An antibody Fv against a Serratia OmpR/PhoB-type domain

A lysine near the target's C-terminus sat at the centre of this site, in a loop reached by both the heavy and light chains of the antibody. The target was an OmpR/PhoB-type domain-containing protein from Serratia. All structures and binding outcomes here came from computer prediction, and none was measured experimentally.

Target sequence: MLMGIMKGEIYGFLIDEEILFDINKKRLIRFSDDTELRAVTISAVSLSVNLVRLLTLLLTSEKGVVVSKNDILNNVWEDNNLSSSSQRLWHAINELRRKLMAMGLSSDFISSVRDSGYFINNHKVTPLFYG

Starting Fv: VH: QVQLVQSGAEVKKPGASVKVSCKASGYTFTYQWMHWVRQAPGQRLEWMGDIEPAAGKTGYNQKFKGRVTITRDTSASTAYMELSSLRSEDTAVYYCARDHRLALDSWGQGTLVTVSS VL: DIVMTQSPLSLPVTPGEPASISCRSRQSFSSESALRYFAWYLQKPGQSPQLLIYKLSNRASGVPDRFSGSGSGTDFTLKISRVEAEDVGVYYCFQSYQLPYTFGGGTKLEIK

Structure prediction before any mutation:
């Protein structure tokens, strides 16, 4: 499911052409060009394994399609022999939002639908594949 | 030099389908989303949908839900838009456009589709 | 749908004079992320649209510096500091942040 992308394994995503999500290195990296400082500024945050799985699942879903809470729990925790809970999902979403906001994305980048699930708001997301 | 070359004009009857192609050159086709936009005579531009060519992920304008299908052939660097159950109000010029820098920076020449009985 | 309303609908301008085109959205573009998905296009007579401004205020390649874009919230403006004959055509604002992506109704710029 997460690996439903066929030939050439996915190694990351580019968000807004500026933010690299690196799955293997479990981090978000943003390059910003600050003309006042005449320097490229690099910001990075680390992601736990579960946040990597969560973000990957959300980014591979179709535009505007809600990923159900059950699908998230199954793919991030239960399919990986981890116990699941709605509380763990709520905490993971909030932690992921904080890290994405640190990269300059808005709080609604991950949008919630009451009693249903979550989806990625309409940003340009481009998968990156091994060679 | 980025180029988007579309298939030729088509005349269709109501109820038929049309499939317009858009062949890309001058860049790596799988690196950028491709969009489809139409313009009826004398009307504003109207976004129809898009596709991410590497994975085939699509987005659609719900106005066309069930009638529009966007696909691609990565080996041919070509995107396709198919519109079914054609009506006279579908008479328009159909454009493909590449997404670069969060905007539609390169456009095809347009394909006139005329729907008449 | 985010309805985008342009004004004026028709804009006759004397060559060499400035022009200003307004685009108003029914919903606010309050975040910096959303504003990066705002653009302006020119469709010259008989041609495909061409990109003028991307990410709210950046000129596309080959676009003269007499063109500038700005705005926030619900109000957006394209300015041409000195109109030239080659600038005639229909100008469209565009948002690609919220599905469905929408264009404004167009502003036809003409030489008086």

Numbering runs sequentially along each chain. Antibody residues are marked heavy or light, and all others belong to the target. The central lysine, Lys124, touched heavy Gln32, Trp33, Asp99 and Leu102, as well as light Tyr37. Around it lay Lys63, the acidic stretch Asp16 to Glu18, and a strand carrying Pro127 and Phe129. Each candidate was compared with its parent, the best design at that point.

For heavy A54I and R101Y with light L99W, predicted affinity was badly compromised. In the parent, heavy Ala54 rested on Phe129, the heavy Arg101 backbone hydrogen-bonded to Glu17, and light Leu99 packed against Lys63 and Asn122. The candidate had no reliable pose. Added bulk may have crowded the interface, but no single mutation could be blamed.

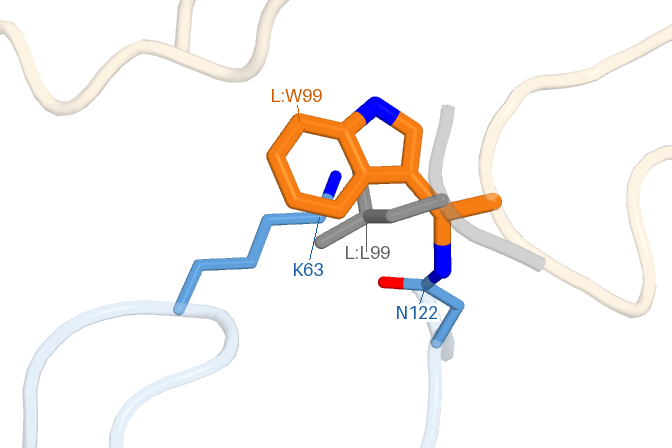
Light L99W beside Lys63 and Asn122, with the old side chain gray, the new one orange and target residues blue. Dashes in these pictures mark polar contacts in a single prediction; the description keeps to bonds found in a majority of the models.

Modelled binding under heavy R101Y and L102F with light L99F was severely impaired. Heavy Leu102, in CDR-H3, had fitted against Asp16, Glu17 and Lys124. Three rigid rings perhaps suited this polar surface poorly, though the model settled on no pose that could show it.

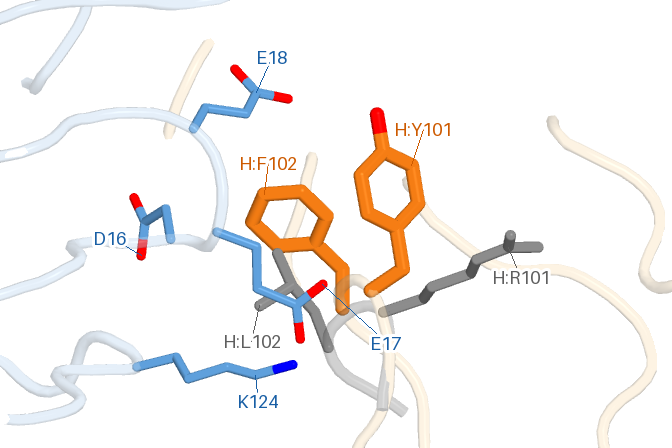
Heavy L102F and R101Y near Asp16, Glu17, Glu18 and Lys124.

Versus the parent, heavy Y31W and G59F with light Y37K were predicted to bind far worse. Heavy Tyr31 and Gly59 had only grazed Thr126 and Lys63, respectively. Light Tyr37 had packed on Asp16 and His123 and hydrogen-bonded to Asp16 and the Lys124 backbone. Losing that ring was one plausible cause, but the placement was uncertain and the mutations were confounded.

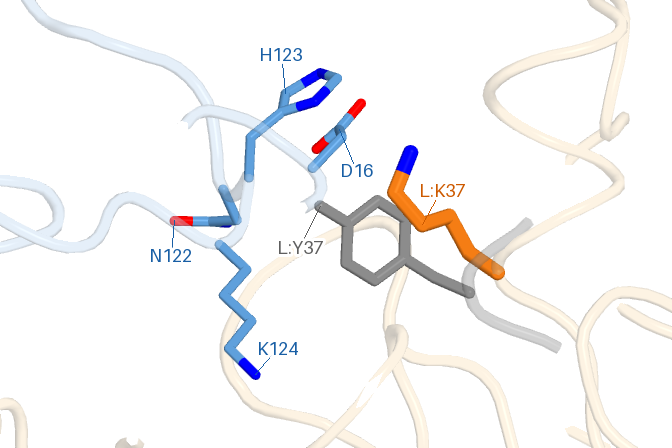
Light Y37K laid onto the parent's pose, with Asp16, Asn122, His123 and Lys124.

The heavy G59R candidate's computed affinity sank far below the parent's, and no dependable pose emerged. A long, positive side chain had replaced a glycine next to the positive Lys63. Crowding or charge repulsion could explain this, and crowding might also have affected the earlier phenylalanine here.

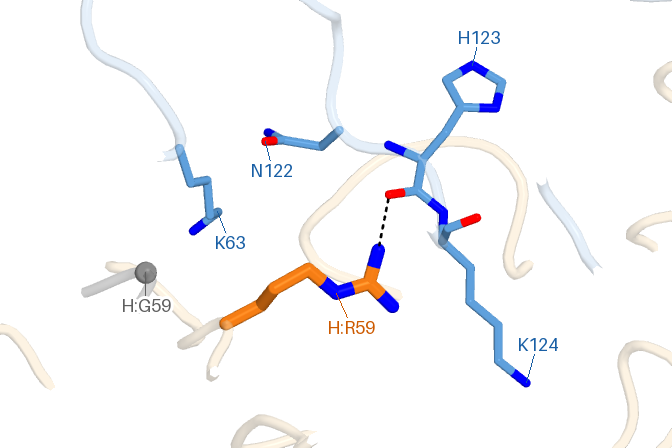
Heavy G59R with Lys63, Asn122, His123 and Lys124.

Heavy D50Y and L102I with light Y37L yielded a much looser predicted binder. Heavy Asp50 had formed a salt bridge with Lys63, which tyrosine could not reproduce. Leucine lacked the hydroxyl of light Tyr37, and isoleucine altered the shape at heavy 102. With the pose unresolved, their shares of the loss were unknown.

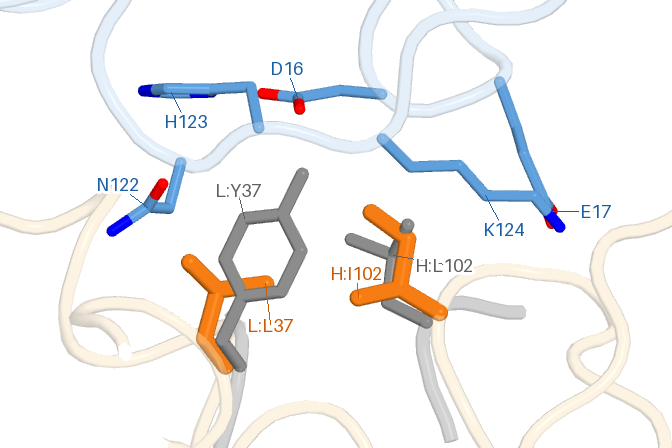
Light Y37L and heavy L102I laid onto the parent's pose, near Asp16, Glu17, His123 and Lys124.

With heavy D50Y alone, expected affinity decreased, though less than in the triple mutant. The candidate again could not be placed with confidence. Lys63 apparently preferred a compact acidic partner to a large neutral ring.

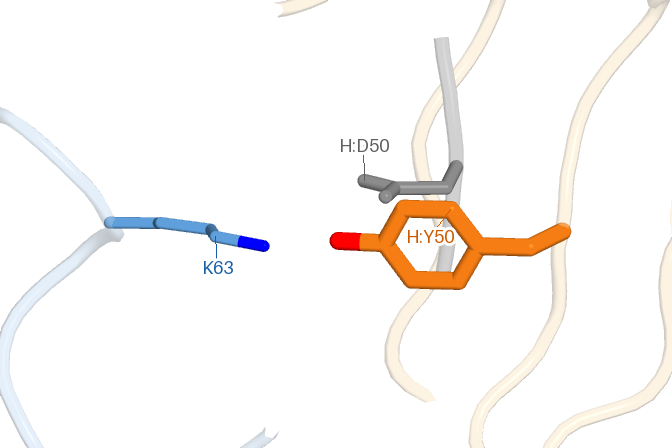
Heavy D50Y beside Lys63.

For light Y97L, predicted affinity was compromised. The CDR-L3 tyrosine had hydrogen-bonded to Asp108 and packed on His123, whereas leucine merely brushed Asn121 and Asn122. Heavy Leu102 also lost its packing on Glu17. The position seemed to need tyrosine's reach and polar tip.

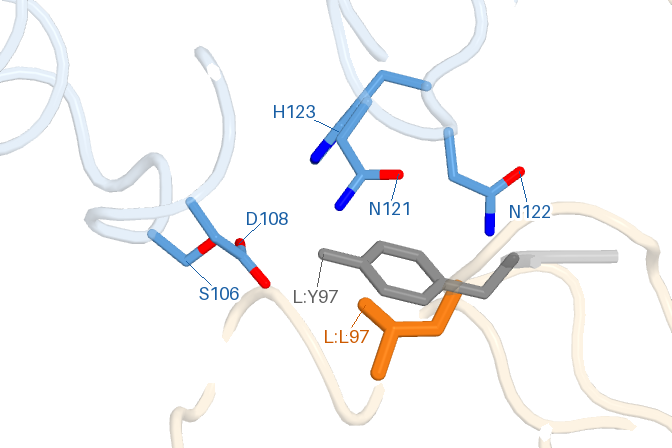
Light Y97L among Ser106, Asp108, Asn121, Asn122 and His123.

Under heavy G59K with light S33G and R36P, modelled binding was greatly impaired, leaving no trustworthy pose. Light Ser33 had skimmed Gly104 to Ser106 and His123. Light Arg36 had formed a salt bridge with Glu18, despite lying near the like-charged Arg30. Proline removed that charge and may have distorted CDR-L1, while heavy 59 again gained a positive side chain beside Lys63. Any of these could have contributed.

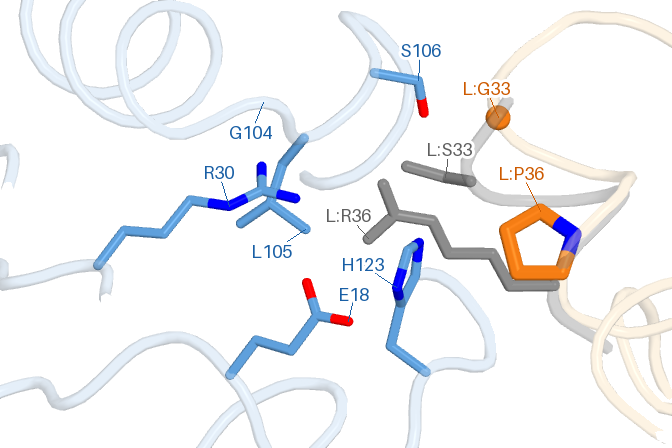
Light R36P and S33G laid onto the parent's pose, with Glu18, Arg30, Gly104 to Ser106 and His123.

Against the parent, heavy W33Y and K57E with light Q98T were predicted to bind much worse. Heavy Trp33 had packed against Lys63 and Lys124 and hydrogen-bonded to the Val125 backbone. Heavy Lys57 had bonded to the backbones of Leu59 and Ser61 and lain against Glu62 and Lys63, while light Gln98 scarcely met Asn122. A smaller ring, or an acid beside Glu62, might have been responsible, but no firm pose was available to tell.

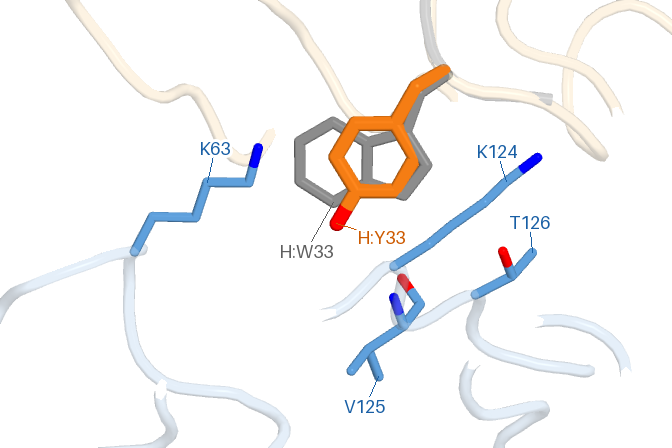
Heavy W33Y laid onto the parent's pose, with Lys63, Lys124, Val125 and Thr126.

The heavy D99S candidate's computed affinity fell well below the parent's. The aspartate had packed on Lys124 and held it through a salt bridge and a backbone hydrogen bond, although it sat close to the like-charged Glu17. Serine gave up both charge and size, and the uncertain pose left open which mattered.

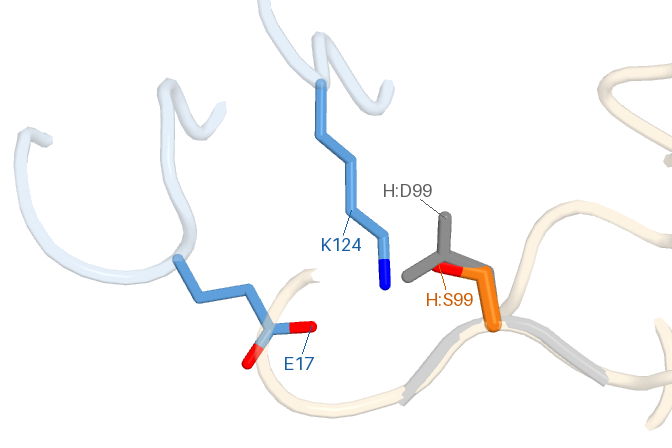
Heavy D99S laid onto the parent's pose, near Glu17 and Lys124.

Heavy D50W with light S33I and Y97F produced a far weaker predicted binder, with no convincing placement. It lacked both the acid facing Lys63 and the hydroxyl facing Asp108, and added bulk at light 33. The result agreed with the single mutations at heavy 50 and light 97 without isolating a cause.

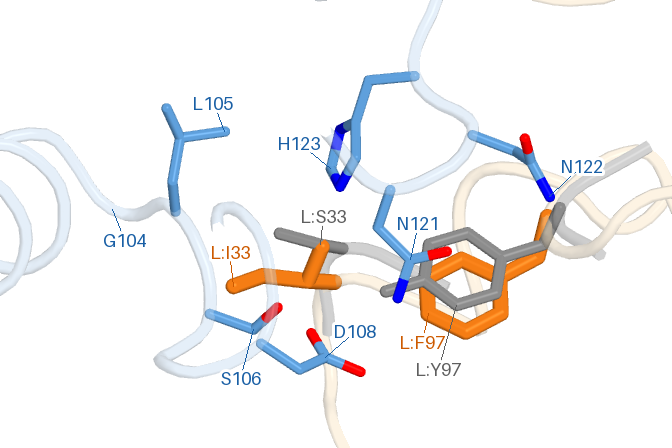
Light Y97F and S33I laid onto the parent's pose, near Gly104 to Ser106, Asp108, Asn122 and His123.

With heavy A54G, expected affinity increased, and this candidate became the parent. Alanine had packed on Phe129, whereas glycine made only glancing contact, so the contacts did not explain the gain. Glycine may have let CDR-H2 settle more comfortably against the strand.

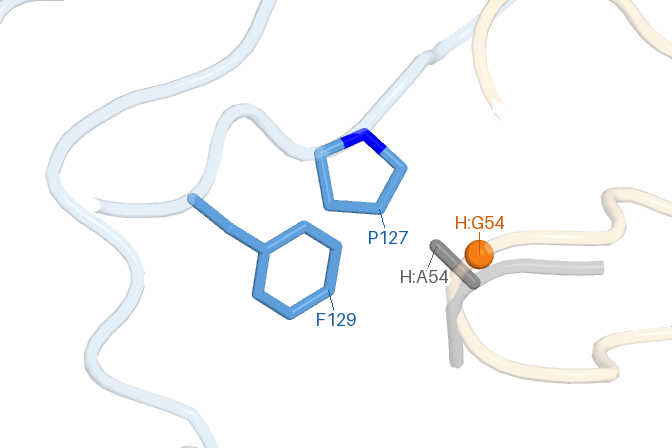
Heavy A54G beside Pro127 and Phe129.

For heavy K57R and D99M with light Y101N, predicted affinity improved, and all three were carried forward alongside heavy A54G. Heavy Arg57 kept the hydrogen bond to the Ser61 backbone and packed on Lys63, where the parent's lysine had packed on Glu62. Light Asn101 bonded to Asn122, replacing the tyrosine's bond to Lys63. New backbone hydrogen bonds joined heavy Leu102 to Glu17 and light Ser96 to Asn122.

Heavy Met99 lost the salt bridge to Lys124 but kept the packing and backbone bond, and it removed a negative charge near Glu17. The salt bridge was therefore dispensable in this combination, and serine may have been too short to pack. None of the three mutations could be credited individually.

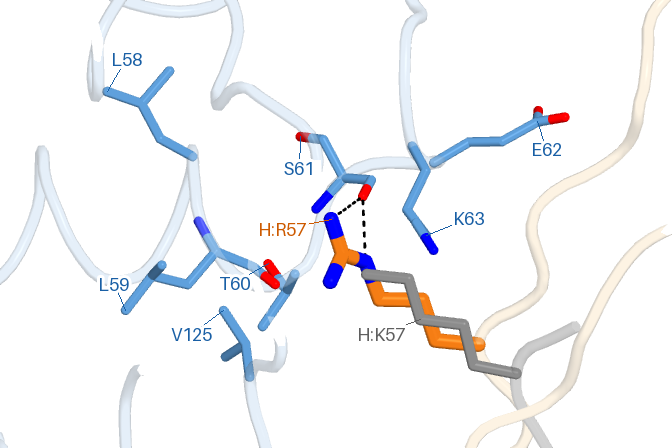
Heavy K57R beside Leu58 to Lys63 and Val125.

Modelled binding under heavy H100G was roughly preserved, and the parent was retained. Histidine and glycine both made only marginal contact with Glu17 and Lys124, suggesting that this side chain contributed little.

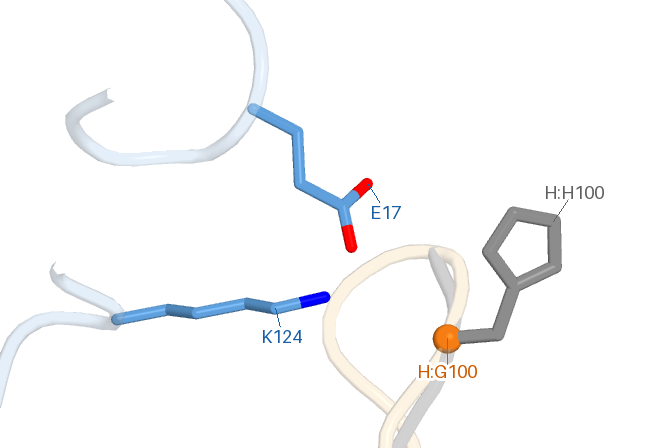
Heavy H100G near Glu17 and Lys124.

The best design overall carried heavy A54G, K57R and D99M with light Y101N. It was predicted to bind far better than the starting Fv, with moderate confidence in the interface.

Final Fv: VH: QVQLVQSGAEVKKPGASVKVSCKASGYTFTYQWMHWVRQAPGQRLEWMGDIEPGAGRTGYNQKFKGRVTITRDTSASTAYMELSSLRSEDTAVYYCARMHRLALDSWGQGTLVTVSS VL: DIVMTQSPLSLPVTPGEPASISCRSRQSFSSESALRYFAWYLQKPGQSPQLLIYKLSNRASGVPDRFSGSGSGTDFTLKISRVEAEDVGVYYCFQSYQLPNTFGGGTKLEIK

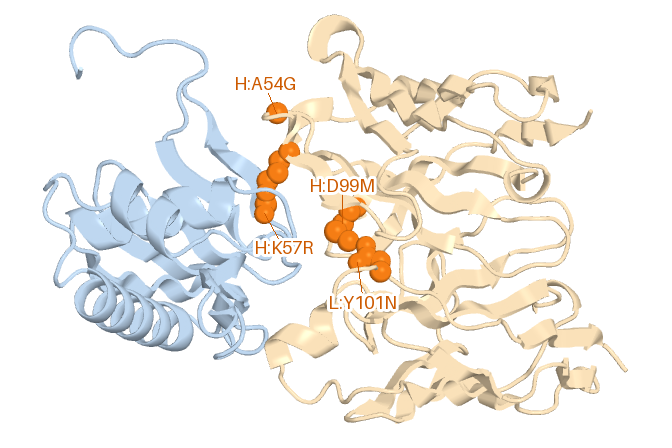
The final complex, with the target pale blue, the Fv pale orange and side chains that differ from the start as orange spheres.

The predictions favored enclosing Lys124 with heavy Gln32, Trp33, Leu102 and light Tyr37, plus a side chain at heavy 99 able to pack against it, charged or not. Around Lys63, they favored an acid at heavy 50 and a long basic residue at heavy 57. On the light chain, the preferred design offered Arg36 to Asp16 and Glu18, Tyr97 to Ser106, Asp108 and His123, and Asn101 to Asn122. Support was most direct at heavy 50, 54, 59 and 99 and light 97, where single mutations changed the outcome. The predictions favored glycine at heavy 54 and 59 and tolerated it at heavy 100. They argued against a large ring at heavy 50, serine at heavy 99, leucine at light 97, and adding several bulky side chains at once to this largely polar site.